The surface this nanobody covered was mostly one face of a helix, acidic at one end and hydrophobic along the rest, together with a neighboring loop and part of two strands. It belonged to a DUF1659 domain-containing protein from Eubacteriales.

Target sequence: MPVVASAKDTVMVVTYQIGLTAQGSPKLSQHSFPNVKSTSSDQDVYDVAAALYGLQDYPLISVRRDNRVDLTQ

Starting nanobody: QWQLVESGGGLVQAGGSLRLSCTASGFTVSSHPMGWYRQTAGNEREWVAWILTDDYTIYADSVKGRFTISRDNAKNTVYLQMNSLKPEDTAVYYCAALVRGEGLSGPSIYWGQGTPVTVSS

Here is the predicted structure of the unmutated complex.
């Protein structure tokens, strides 16, 4: 029987800088948004993340999309 | 030219409900992420909810389970259904449309004029 891929959850993970550590390195913080649809546009996900943190004057470091997929027969 | 017109705000007792509406012109609400923010005096605007172009929704923790964002593409309108209202939900509520970035400009928010909501104890 052929293996069938079944999309599950997609999590949007946003990393942003909130300052510097005592050693002068970037101090980072992270926020996860669970249950993003696996079919959601990468552009929409990124743009909303940027808008969410742009108003707080925190530099956006990265936006990561974690797709979970089940493989079954 | 883009326009966002909010309505539905007002005075309500704690535990009550309101539905805010935001009717857009100049663009279609189905083509842009849409959202709601709120602002209390002396504070920055805080996000409340977003709905993406595929109808995926995200909510601030303080409203999750009580508020629902939705979109009616035929009426070019976005809604915020607010249930189980608390006095701390008192704020001016703003409709927001995501304006996608071009060139070196990042994305930004186009704001409505705001509709005040007061929740009395």
């Amino acid at each position: 029987m052929p293996v069938v891929a079944s999309a599950k959850d997609t999590v949007m993970v946003v990393t942003y800088q909130i300052g510097l550590t005592a050693q002068g390195s970037p101090k980072l913080s992270q926020h996860s948004f669970p249950n993003v649809k696996s079919t959601s546009s990468d552009q929409d996900v990124y743009d909303v993340a940027a808008a969410l943190y742009g108003l707080q004057d925190y530099p956006l470091i990265s936006v990561r999309r974690d797709n979970r997929v089940d493989l079954t027969q | 030219q883009w326009q966002l017109v909010e309505s539905g705000g007002g005075l309500v007792q704690a535990g009550g409900s309101l539905r805010l509406s935001c009717t857009a012109s100049g663009f279609t609400v189905s083509s842009h992420p849409m959202g709601w923010y709120r602002q209390t005096a002396g504070n920055e605007r805080e996000w409340v909810a977003w709905i993406l172009t595929d109808d995926y929704t995200i909510y601030a923790d303080s409203v999750k389970g009580r508020f629902t964002i939705s979109r009616d593409n035929a009426k070019n309108t976005v809604y915020l259904q607010m249930n189980s209202l608390k006095p701390e939900d008192t704020a001016v509520y703003y409709c927001a449309a995501l304006v996608r970035g071009e060139g070196l400009s990042g994305p930004s928010i186009y704001w409505g004029q705001g509709t005040p909501v007061t929740v009395s104890s």

Residues are numbered sequentially along each chain, with no antibody numbering scheme. At the outset, the binder's CDR2 reached from the target loop around Lys37 to the helix at Asp44 and Val48. CDR3 lay along that helix, and framework aromatics covered target Phe33, Leu52 and Leu55. All structures here were modeled, so every effect on binding is a prediction rather than a measurement. Each mutant was made from the best design so far, which we will call the reference, and compared with it.

## R100V in CDR3

We begin with binder Arg100, which formed salt bridges with target Asp44 and Asp47. Replacing it through R100V was expected to hurt, and the reference stayed. The mutant could not be placed reliably on the target. Valine is short and uncharged, so the likely cost was the loss of a positive partner for the acidic end of the helix.

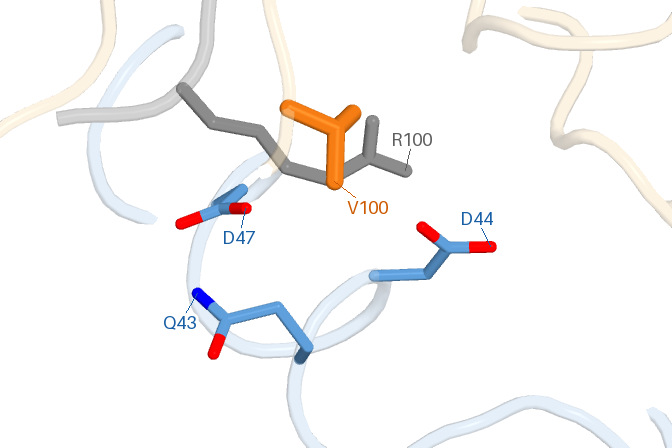
R100V beside target Gln43, Asp44 and Asp47, with the old side chain gray, the new one orange and target residues blue. Throughout, dashed lines are the polar contacts of just the one model drawn; the text follows the consensus of the predictions, so the two can differ.

## D55N in CDR2

Binder Asp55 only grazed target Lys37, and D55N removed its charge. The mutation was computed to be neutral and was not kept. Asparagine made the same glancing contact, suggesting that the charge had contributed little.

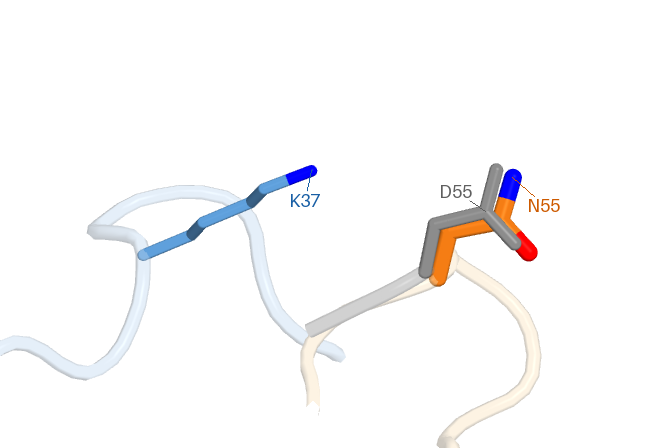
D55N next to target Lys37.

## Y56Q in CDR2

Y56Q replaced a binder tyrosine that lay against target Asn35 and Val36 and hydrogen-bonded to the backbone of Pro34. By the model, this mutant was less likely to bind, and it was dropped. No dependable pose emerged. Flexible glutamine probably gave up the ring's packing without offering the loop anything in return.

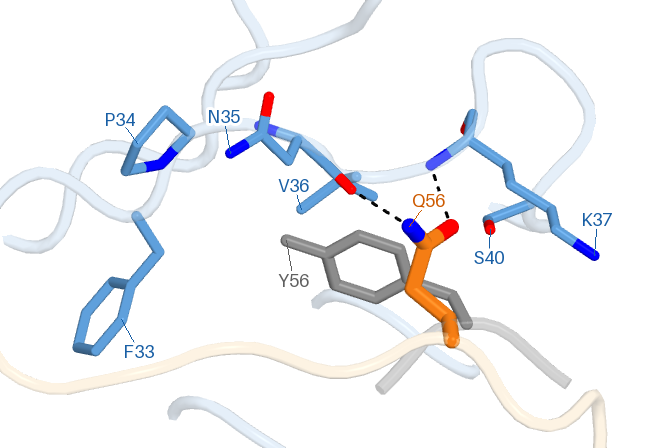
Y56Q with target Phe33 through Lys37 and Ser40.

## L52F in CDR2

Binder Leu52 rested on target Val48, and L52F put an aromatic ring in its place. This was computed to be strongly favorable, and the mutant became the reference. Phe52 kept the Val48 contact and also reached target Met12, Asp44 and Val45, while binder Ile109 picked up target Leu55. The larger side chain seemed to fill a mostly hydrophobic space between helix and strand.

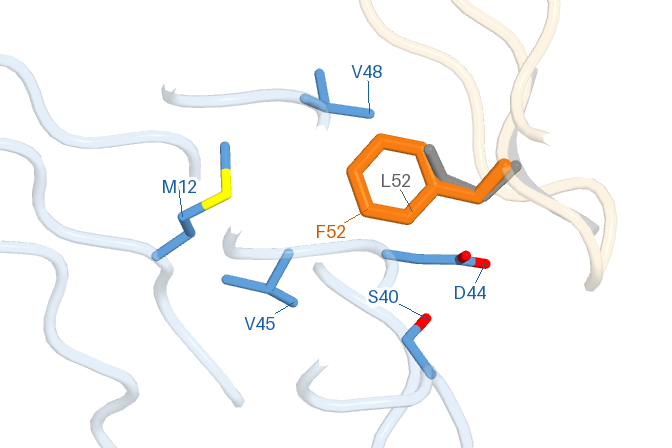
L52F among target Met12, Asp44, Val45 and Val48.

## I58L in CDR2

I58L moved the branch point of a binder side chain that touched target Phe33 and Leu52. It was expected neither to help nor to hurt, so isoleucine stayed. Leucine held on to Phe33 alone, which suggested that the other contact was dispensable.

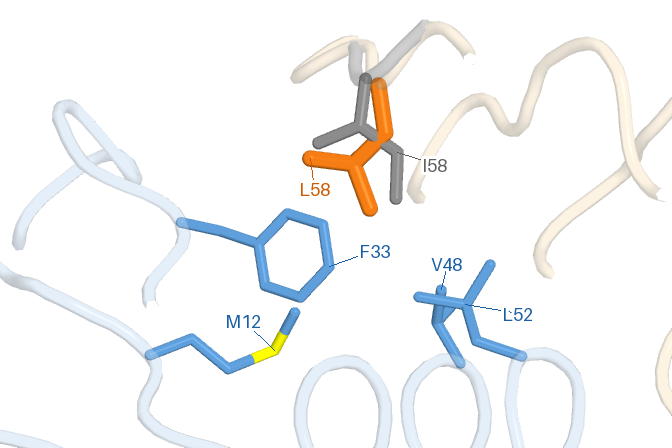
I58L near target Met12, Phe33, Val48 and Leu52.

## Y56E in CDR2

Now back to binder Tyr56, still against target Pro34, Asn35 and Val36. With Y56E, the model made binding far less likely, and the mutation was discarded. There was no trustworthy pose to inspect. Besides removing the ring, glutamate may have put a poorly compensated negative charge near backbone carbonyls and the binder's own Asp54 and Asp55.

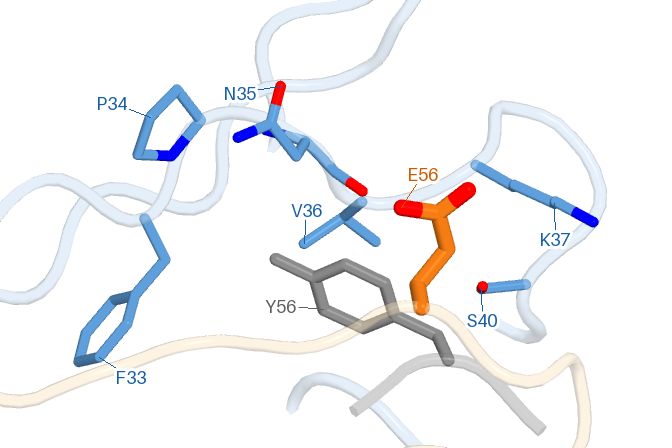
Y56E alongside target Pro34, Asn35, Val36 and Lys37.

## Y56S in CDR2

Y56S exchanged the same tyrosine, with its loop packing and its bond to target Pro34, for a small hydroxyl side chain. This was expected to help, and it was carried forward. Ser56 sat against target Val36 and Lys37 and hydrogen-bonded to the Lys37 backbone and to Ser40. Nearby, binder Asp54 gained packing with target Lys37 and a hydrogen bond to Thr39. Serine's small size probably let CDR2 settle closely against the loop.

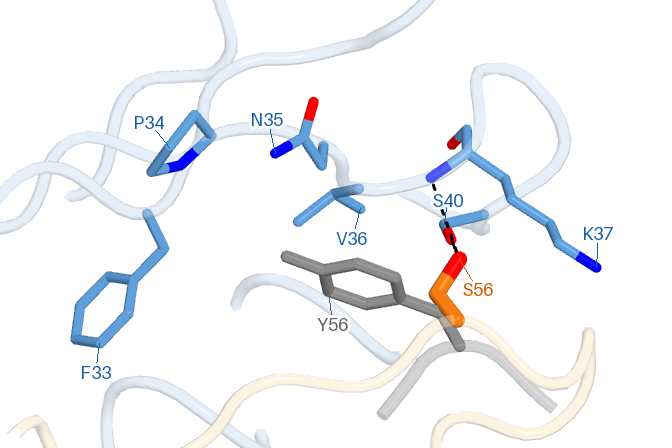
Y56S with target Pro34, Val36, Lys37 and Ser40.

## F52L + D55G in CDR2

F52L + D55G restored leucine where binder Phe52 touched target Asp44, Val45 and Val48, and removed the Asp55 side chain that brushed target Lys37. By the model, the pair left binding about as likely as before, and the reference was retained. Leu52 lacked the Val45 contact, and Gly55 remained marginal. Binder Trp50 also lost target Leu52, and binder Asp54 lost a hydrogen bond to Ser40. These losses did not explain an even result. Glycine may have compensated, or the ring may have mattered less with Ser56 present.

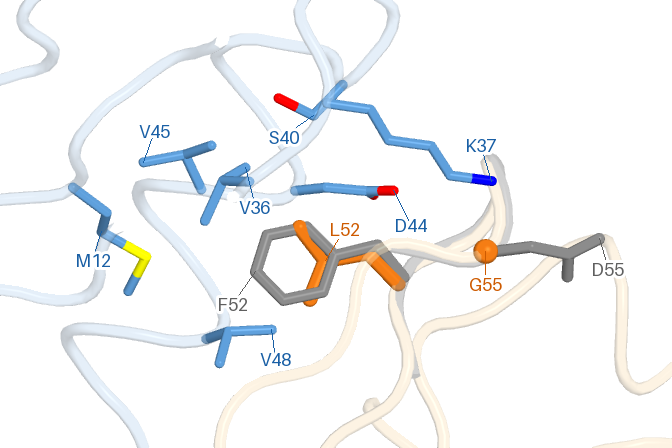
F52L + D55G near target Lys37, Asp44, Val45 and Val48.

## S56N in CDR2

S56N placed an amide where binder Ser56 bonded to target Ser40 and the Lys37 backbone. The change was computed to be unfavorable, so serine stayed. Asparagine preserved the loop packing and the backbone bond but missed Ser40. Among other shifts, binder Asp54 lost its packing with Lys37 and came near the like charge of target Asp44. Even this modest extra bulk apparently disturbed the fit.

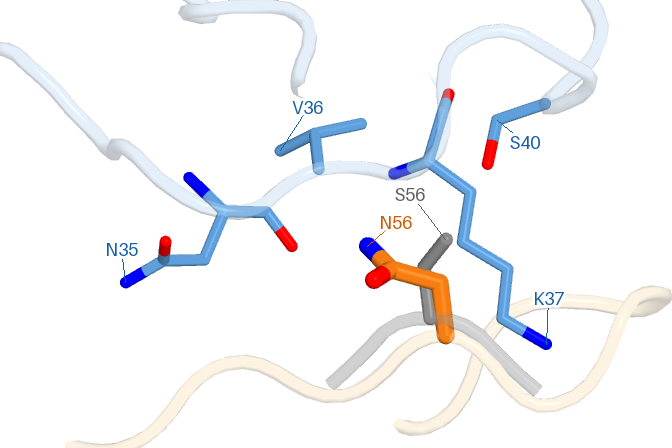
S56N beside target Asn35, Val36, Lys37 and Ser40.

## S108K in CDR3

Binder Ser108 scarcely reached target Leu55, and S108K made it long and positive. No real effect on binding was expected, and the mutation was left behind. The lysine found no stable partner and presumably faced solvent. A few contacts came and went elsewhere without a net benefit.

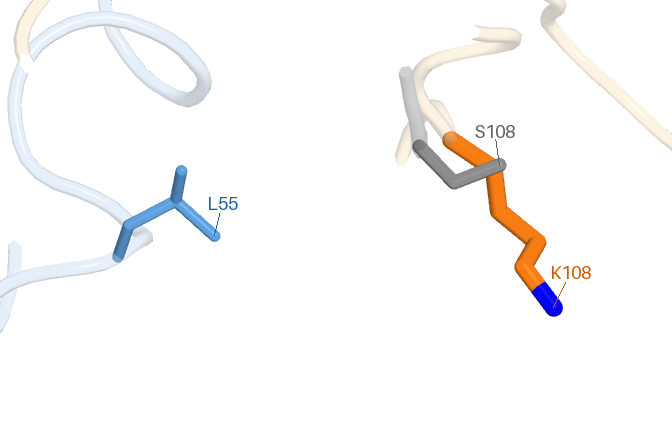
S108K and target Leu55.

## F52H + R100H in CDR2 and CDR3

F52H + R100H altered both the binder ring lying on target Asp44, Val45 and Val48 and the arginine paired with Asp44 and Asp47. Together they were expected to hurt badly, and neither was kept. The model found no convincing arrangement for the complex. Histidine is more polar than phenylalanine and, unlike arginine, mostly uncharged, so both sites could have suffered, though we cannot apportion the damage.

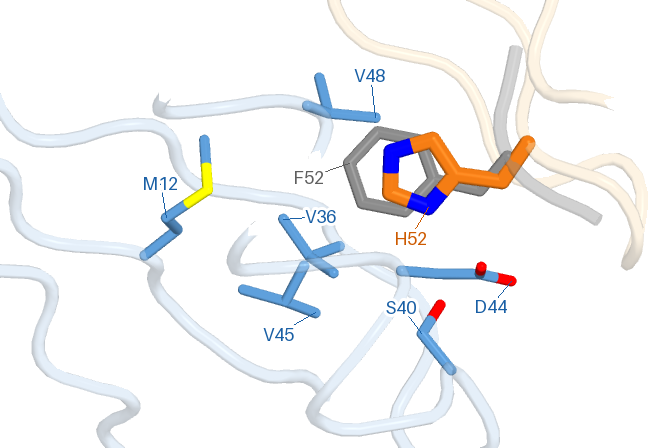
The F52H mutation amid target Met12, Asp44, Val45 and Val48.

## D54N in CDR2

Binder Asp54 lay against target Lys37 and Ser40 and hydrogen-bonded to Thr39 and to both the side chain and backbone of Ser40. D54N made the nanobody less likely to bind, by the model, and was set aside. Asparagine kept the side-chain bonds but lost Lys37 and the backbone bond. A carboxylate probably suited this spot because both oxygens accept hydrogen bonds and its charge complements lysine.

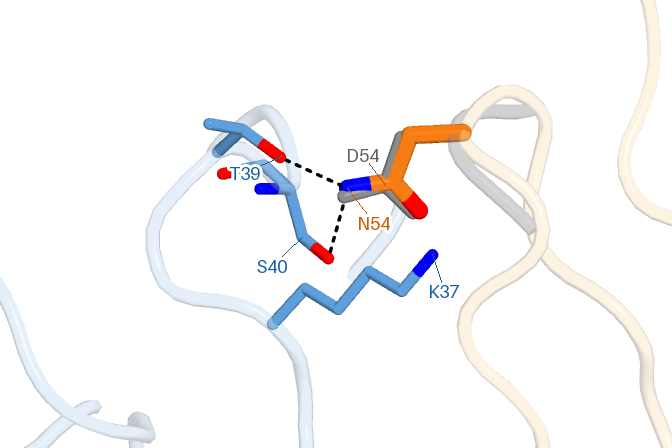
D54N with target Lys37, Thr39 and Ser40.

## F52K in CDR2

F52K put lysine in place of the binder ring that contacted target Asp44, Val45 and Val48. It was computed to be highly unfavorable, and phenylalanine remained. No reliable pose was obtained. Despite the nearby Asp44, burying a charge among the target's valines was probably too costly.

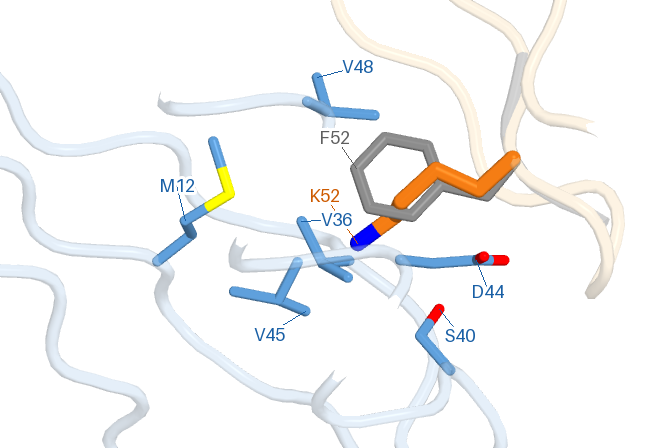
F52K laid onto the reference pose, with target Met12, Asp44, Val45 and Val48.

## D55E + I109L in CDR2 and CDR3

D55E + I109L combined two conservative swaps, at binder Asp55 on the fringe of target Lys37 and at binder Ile109 on target Ala51 and Leu55. The model rated this mutant more likely to bind, and it became the reference. Yet Glu55 only skimmed Lys37, and Leu109 hardly met Ala51. Elsewhere, binder Arg45 gained a backbone hydrogen bond with target Gln56, Phe52 regained target Met12, and binder Glu44 no longer sat near the like-charged target Asp57, although Trp50 lost target Leu52. A small shift of the whole binder may have been responsible, and neither mutation could be credited alone.

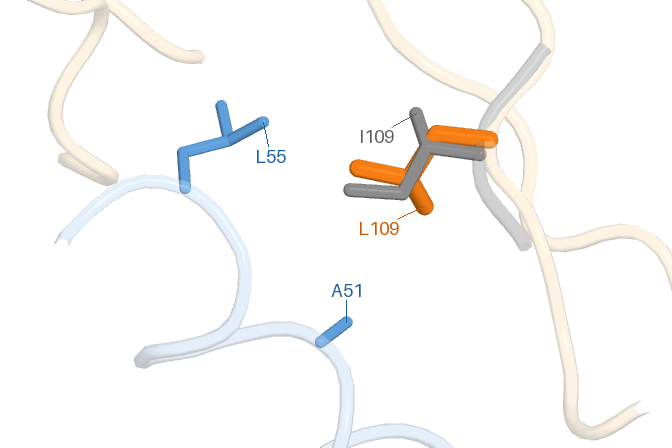
The I109L mutation beside target Ala51 and Leu55.

## S56R in CDR2

In this reference, binder Ser56 touched target Val36 and bonded to Ser40 and the Lys37 backbone. S56R was expected to hurt severely and was rejected. The mutant's position on the target was left uncertain. Arginine was probably too long for the site, and it would have brought a positive charge close to Lys37.

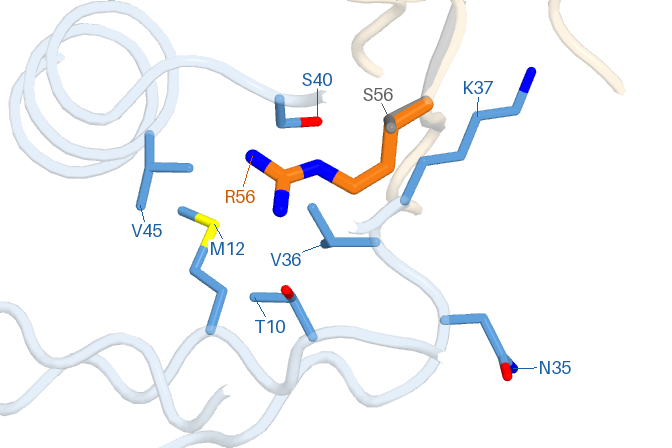
S56R laid onto the reference pose, with target Met12, Val36, Lys37 and Ser40.

## S56W in CDR2

S56W put an indole ring in place of the serine bonded to target Lys37 and Ser40. The computed effect was unfavorable, and the reference stood. Tryptophan spread over target Met12, Phe33, Asn35 and Val36 and bonded to the backbones of Pro34 and Asn35. But serine's bonds were gone, binder Phe52 lost Met12, and binder Thr53 lost its backbone bond with target Asp44. The bulky ring seemed to make its contacts at its neighbors' expense.

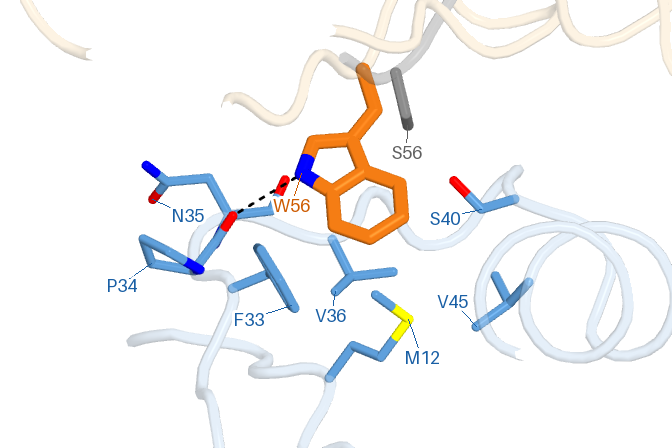
S56W among target Met12, Phe33, Pro34, Asn35 and Val36.

## What this target wants from a binder

The best design overall carried L52F + D55E + Y56S + I109L and was, by the model, far more likely to bind than the starting nanobody, with a confidently predicted interface.

Its sequence: QWQLVESGGGLVQAGGSLRLSCTASGFTVSSHPMGWYRQTAGNEREWVAWIFTDESTIYADSVKGRFTISRDNAKNTVYLQMNSLKPEDTAVYYCAALVRGEGLSGPSLYWGQGTPVTVSS

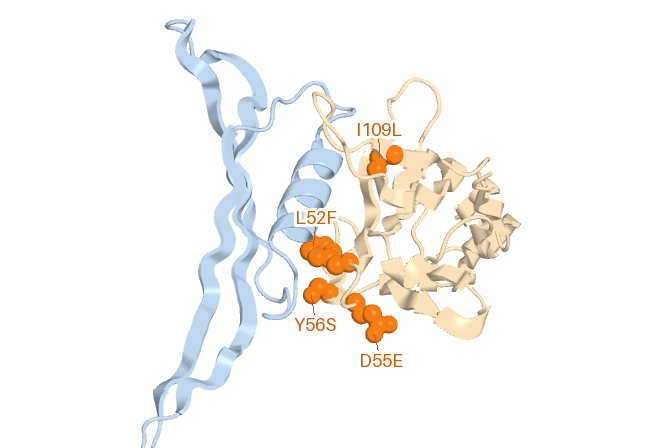
The whole final complex, with the target pale blue, the binder pale orange and side chains that differ from the start as orange spheres.

So what should you take away? Between the target's helix and Met12, the predictions favored a hydrophobic side chain at binder position 52, with phenylalanine best supported, although leucine matched it when paired with Gly55. At the target loop from Lys37 to Ser40, they favored short hydrogen-bonding side chains, aspartate at binder position 54 and serine at 56. At the acidic end of the helix they favored binder Arg100, which finished in a salt bridge with target Asp47.

Around these positions, binder Pro33, Trp50 and Leu98 covered target Val48, binder Trp47 and Ile58 covered target Phe33 and Leu52, and binder Tyr37 and Trp111 covered target Leu55. Of that supporting group only position 58 was varied, and it accepted leucine. Binder positions 55 and 108 were peripheral and appeared tolerant.

The predictions argued against putting lysine at binder position 52, removing the charge at 54 or 100, and using larger side chains at 56, especially charged ones. Along that loop, they favored a few well-placed hydrogen bonds over a broader spread of contacts.